# Mutations in an antibody Fv modelled against a NAC domain-containing protein

The target is a NAC domain-containing protein from Magnoliopsida.

Target sequence: MEGLPPGFRFFPTEEELVSFYLRNKLEATREALLGQIQRVISVLDIYEFDPWDLPQFAADLCHADPEQWFFFIPMQDSEYHGGRPRRLTTTGYWKATGSPGFVYSSNRIIGLKRTMVFYTGRTPNGMKTEWKMNEYKAIEGAASSPQEIPVAPRHEFSVCRVYKKTKTLRSFDRRPM

Starting design, with VH and VL each numbered sequentially: VH: EVKLHQSGAELVNPGASVKISCKAPGYNLTVSLVEWVKQRPGHGLEWIGEILILANLINYNEKFKDKATFTADTSSNTAYMQLSSLTSDDSAVYYCAKSNLFYWGQGTTVTVSS VL: DIELTQSPSSMYASLGERVTITCKASQDIRGALNWFQQKPGKSPKTLIYHADYLDDGVPSRFSGSGSGQDYSLIISSLEFEDMGIYYCLQFLKKPFTFGGGTKLELK

All structures and outcomes here are computed, and none has been confirmed by experiment.

## 1. VH L54->K / VL Y53->H

Relative to the starting design, VH L54->K / VL Y53->H strengthens the predicted interaction. In CDR-H2, leucine only grazes target V43 and L44, whereas lysine hydrogen-bonds to target S42 and the V43 backbone. In CDR-L2, histidine keeps tyrosine's contact with target L88 but loses T123. The lysine's bonds may explain the gain, although neither mutation is tested alone. Both are carried forward.

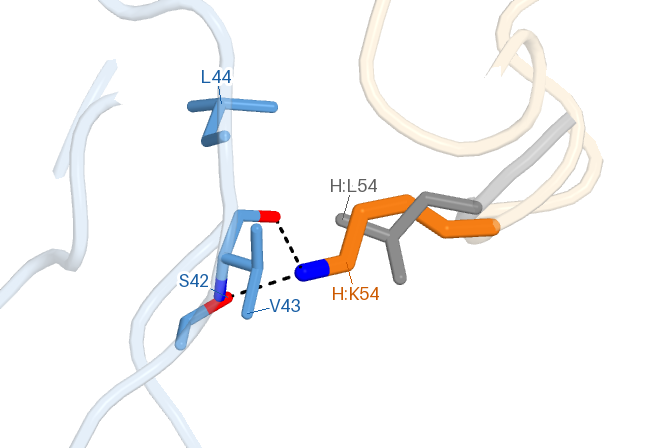
VH L54->K, with the old side chain in gray, the new one in orange, and target S42, V43 and L44 in blue. Here and below, any dashes link polar atoms that lie close in one sampled model; the discussion ignores those that don't recur across predictions.

## 2. VL Y49->E / D52->T

The VL Y49->E / D52->T form is predicted to grip the target less tightly than the best design so far. At framework position 49, glutamate turns a hydrogen bond with target R86 into a salt bridge. In CDR-L2, threonine gives up aspartate's salt bridge with target R122. The new charge pair apparently cannot make up for the lost one and for tyrosine's packing against target R86. Neither mutation is kept.

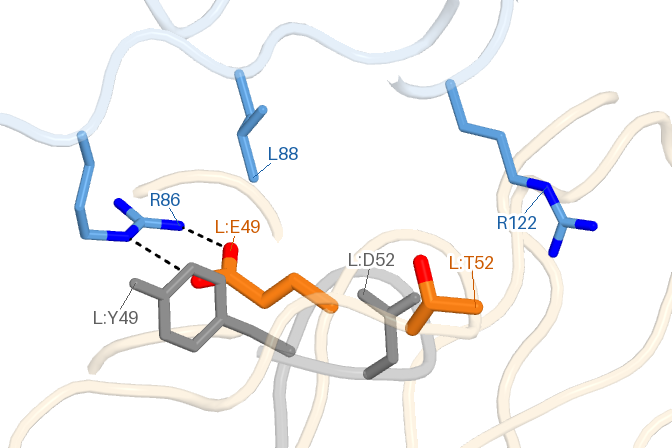
VL Y49->E / D52->T beside target R86, L88 and R122.

## 3. VH S32->Y

Once VH S32->Y is in the sequence, predicted affinity is far lower, and the mutation is dropped. The CDR-H1 serine lightly contacts target D45 and E48. The variant cannot be placed reliably on the target, so its contacts are unknown, but an aromatic ring may be too large here.

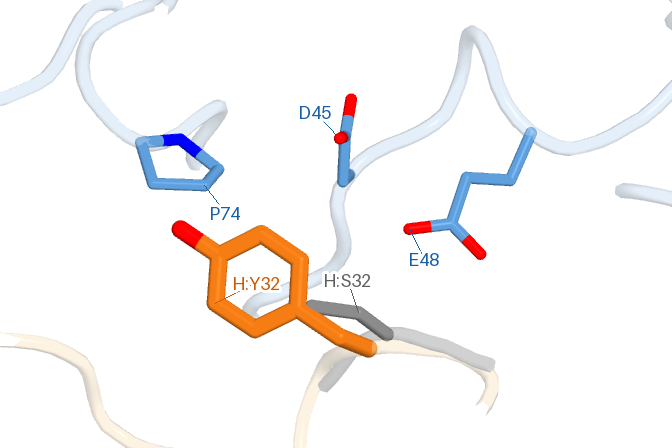
VH S32->Y with target D45, E48 and P74.

## 4. VH N100->M / VL H50->F

According to the prediction, the VH N100->M / VL H50->F variant binds far worse than the best design so far. The CDR-H3 asparagine only skims target T90, while the CDR-L2 histidine rests against target L88 and hydrogen-bonds to the T89 backbone. A phenylalanine side chain cannot form that bond. With no dependable model of this complex, however, either mutation could be responsible. Both are discarded.

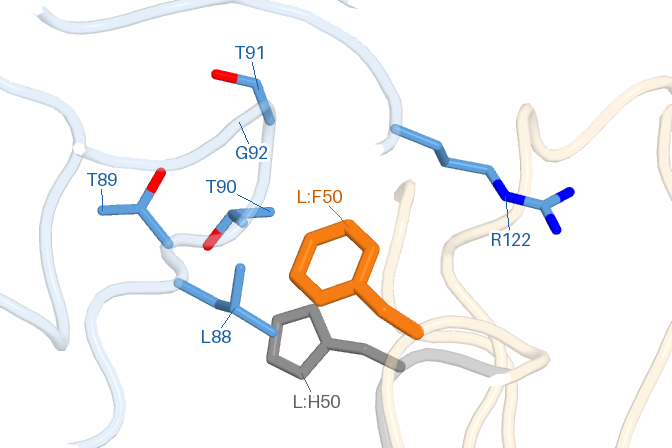
VL H50->F with target L88 through G92 and R122.

## 5. VH L57->Q

Built from the best design so far, the VH L57->Q variant is the stronger binder in the prediction. Like leucine, the CDR-H2 glutamine lies against target F57, and it adds a hydrogen bond to neighbouring Q56. A side chain with a polar tip seems to suit this partly aromatic, partly polar stretch of helix. VH Y27 also regains a hydrogen bond to target D77 that was lost in variant 1. The mutation is retained.

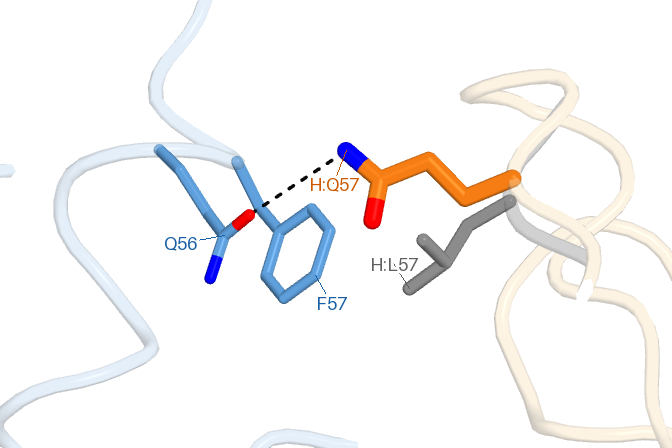
VH L57->Q next to target Q56 and F57.

## 6. VH N100->R / Y103->R

Following VH N100->R / Y103->R, computed affinity increases over the best design so far. Both positions lie in CDR-H3. Where asparagine made only marginal contact, VH R100 hydrogen-bonds to the backbones of target Y47 and E48 and to T90, while lying along E48 and T89. VH R103 replaces tyrosine's packing against target D77 with a salt bridge, although it approaches the positively charged target R86.

Nearby, VH Y27 switches its hydrogen bond from target D77 to D45, and VH S32 gains one to target E48. Long, basic side chains plausibly complement these acidic surroundings. The pair shares the credit and is carried forward.

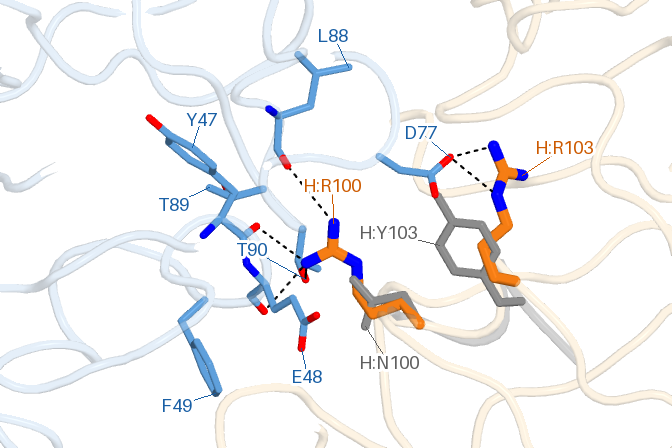
VH N100->R / Y103->R with target residues including Y47, E48, D77, T89 and T90.

## 7. VH L33->K

Relative to the best design so far, VH L33->K leaves the predicted interaction about as strong. The CDR-H1 lysine preserves the backbone hydrogen bond to target E48 and the contact with F49, perhaps because its aliphatic stem can stand in for leucine. Hydrogen bonds from VH S32 to target E48 and from VH R100 to target T90 disappear without evident cost. The mutation is not adopted.

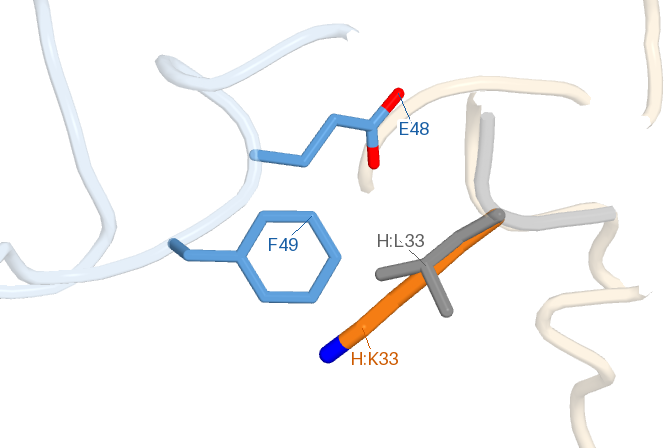
VH L33->K beside target E48 and F49.

## 8. VH S32->N / L33->K

The VH S32->N / L33->K form is expected to hold the target less tightly than the best design so far. Asparagine hydrogen-bonds to both target D45 and E48, where serine bonds only to E48. However, VH residue 33 loses its backbone bond to target E48, and target D45 loses its hydrogen bond with VH Y27 and its salt bridge with VH K98.

Because VH L33->K alone is roughly neutral, asparagine is the likely cause, at least in this pairing. As with tyrosine, extra bulk may disturb the neighbours. The variant is set aside.

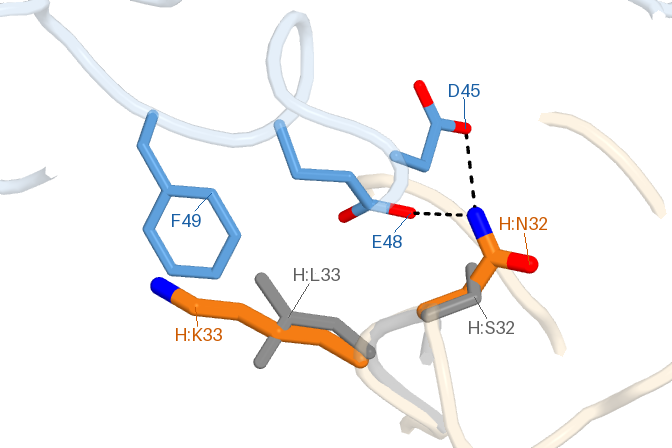
VH S32->N / L33->K with target D45, E48 and F49.

## 9. VH Y27->N / VL L92->R

With VH Y27->N / VL L92->R in place, predicted affinity is essentially unchanged. In CDR-H1, tyrosine hydrogen-bonds to target D45 and touches P74, whereas asparagine finds no stable partner. In CDR-L3, arginine stays at the fringe of target T90 and T91, as leucine does. The contacts do not explain why the losses cost so little. Neither mutation is kept.

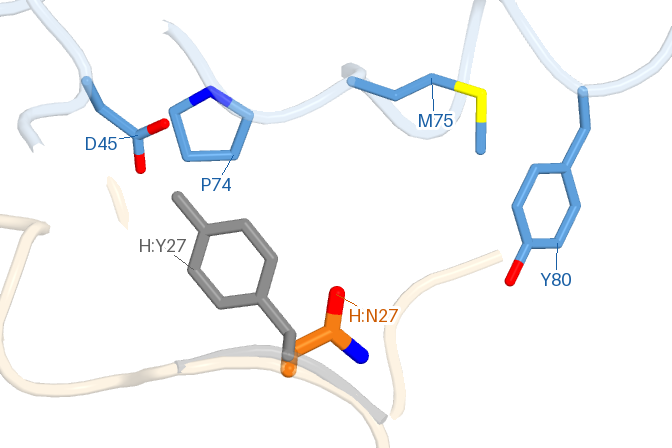
VH Y27->N with target D45, P74, M75 and Y80.

## 10. VH L33->I / VL G31->L

The prediction has the VH L33->I / VL G31->L variant binding worse than the best design so far. Isoleucine reproduces leucine's contacts with target E48 and F49, and the new CDR-L1 leucine presses against target R122, which glycine hardly reaches. VH S32 loses its bond to target E48, but that also happens in neutral variants. Hydrophobic bulk beside target R122 may be unfavorable, though the cause is not isolated. Both mutations are dropped.

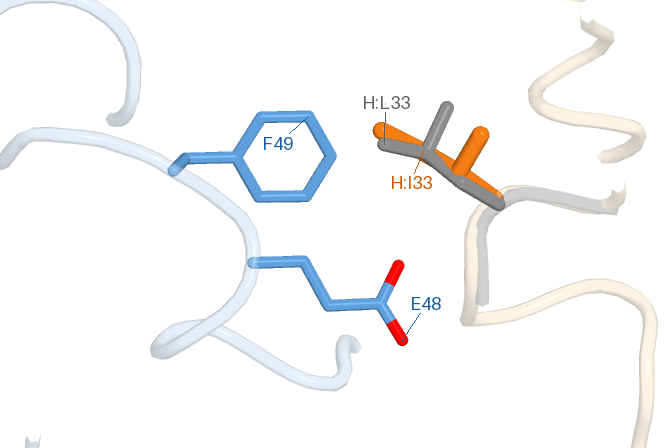
VH L33->I next to target E48 and F49.

## 11. VH L33->V / VL Y49->F

Derived from the best design so far, the VH L33->V / VL Y49->F variant is modelled as a binder of similar strength. Valine maintains the contacts with target E48 and F49. Phenylalanine loses tyrosine's hydrogen bond to target R86 but still lies against R86 and L88, suggesting that the ring matters more than the hydroxyl. The variant is not carried forward.

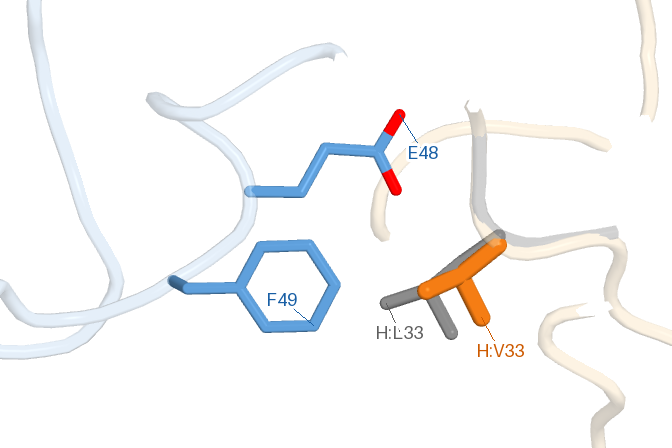
VH L33->V with target E48 and F49.

## 12. VL D52->H / D56->L

After VL D52->H / D56->L, computed affinity decreases from that of the best design so far. These CDR-L2 aspartates form salt bridges with target R122 and R86, respectively. Histidine merely leans on target R122, and leucine contacts target S78 and H81 instead. Packing appears to be a poor substitute for charge pairing on this basic surface, and both aspartates stay.

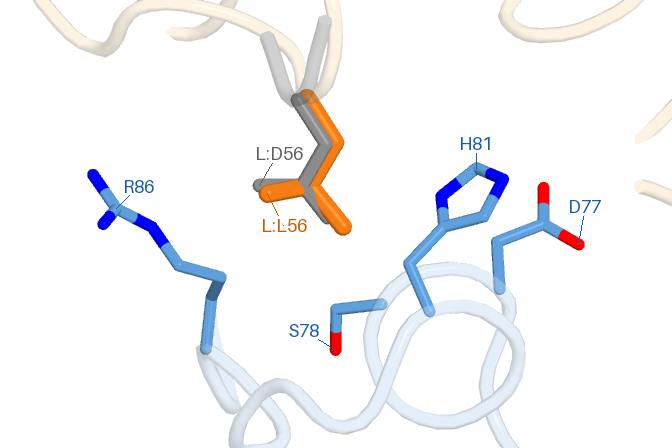
VL D56->L with target D77, S78, H81 and R86.

## 13. VH F102->V / VL F91->V

Compared with the best design so far, VH F102->V / VL F91->V weakens the predicted interaction. The CDR-H3 phenylalanine sits against target R86, and the CDR-L3 phenylalanine against target T90. Valine makes no lasting contact at the first site and only a faint one at the second, probably because it is too short. The two effects are not separated, and neither mutation is kept.

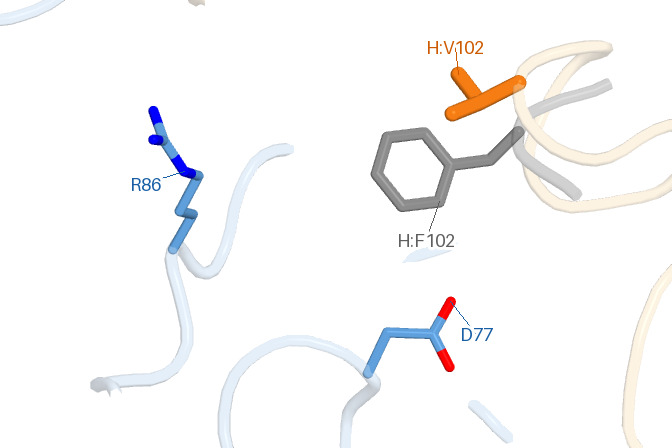
VH F102->V beside target D77 and R86.

## 14. VH R100->N / VL A32->G

The VH R100->N / VL A32->G form has a looser predicted grip than the best design so far. Restoring asparagine removes arginine's hydrogen bonds to target Y47, E48 and T90, while glycine in CDR-L1 gives up only a slight contact with target T90. This points to the arginine, although added flexibility from glycine could contribute. The variant is discarded.

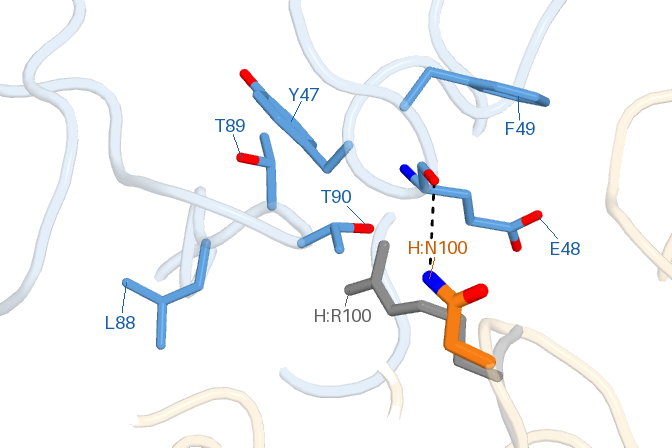
VH R100->N with target Y47 through F49 and L88 through T90.

## 15. VL L92->W

Once VL L92->W is introduced, expected affinity stays about the same. The CDR-L3 tryptophan settles against target T90 and T91, which leucine only brushes. Since the variant with arginine here is also neutral, this position seems peripheral. The mutation is not adopted.

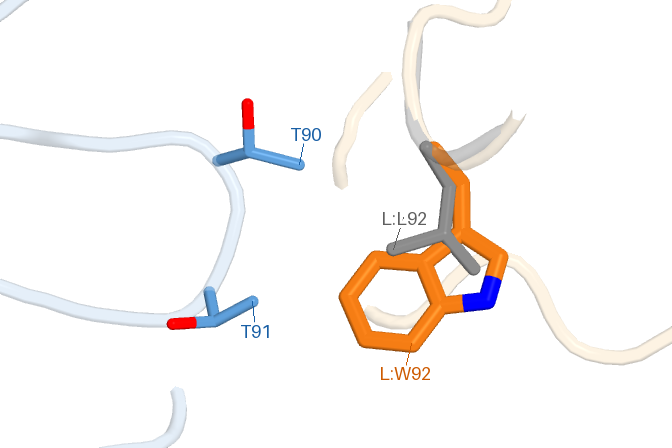
VL L92->W next to target T90 and T91.

## Final design

The best design overall is variant 6, which carries VH L54->K / L57->Q / N100->R / Y103->R and VL Y53->H. It is predicted to bind far better than the starting design, and its interface is modelled with confidence.

Final sequence: VH: EVKLHQSGAELVNPGASVKISCKAPGYNLTVSLVEWVKQRPGHGLEWIGEILIKANQINYNEKFKDKATFTADTSSNTAYMQLSSLTSDDSAVYYCAKSRLFRWGQGTTVTVSS VL: DIELTQSPSSMYASLGERVTITCKASQDIRGALNWFQQKPGKSPKTLIYHADHLDDGVPSRFSGSGSGQDYSLIISSLEFEDMGIYYCLQFLKKPFTFGGGTKLELK

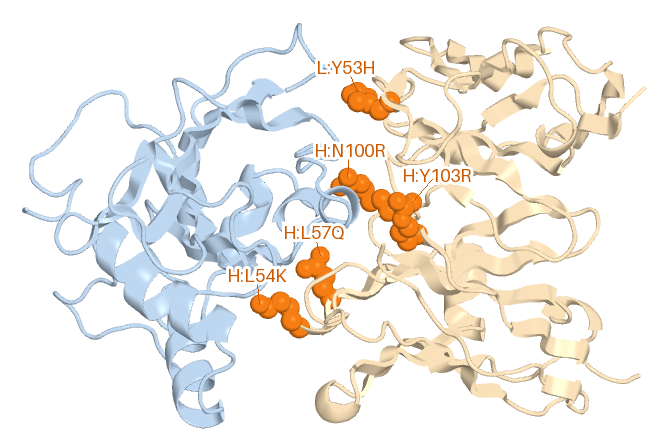
The whole final complex, with the target in pale blue, the binder in pale orange and the side chains that differ from the start as orange spheres.

## What this target wants from a binder

Facing target D45, E48 and D77, the predictions favor basic side chains at VH 98, 100 and 103, together with a small serine at VH 32. They favor hydrophobic contact from VH V31, L33 and L52 across target V43, L44, F49 and F57. Long side chains with polar tips suit the edges at VH 54 and 57, although the bond from VH Q57 to target Q56 is absent from the final model.

Facing target R86 and R122, the favored residues are aspartates at VL 52 and 56, with VL D55 also pairing with target R86. Aromatic rings at VH 102, VL 49 and VL 91 cover target R86, L88 and T90, and VL H50 bonds to the target T89 backbone.

The predictions argue against enlarging VH S32. On the evidence of paired mutations, they also disfavor removing the CDR-L2 aspartates, shrinking the aromatic side chains, or replacing VH R100 or VL H50. VH 27, VH 33 and VL 92 tolerate some change, but no variant tried there improves predicted binding.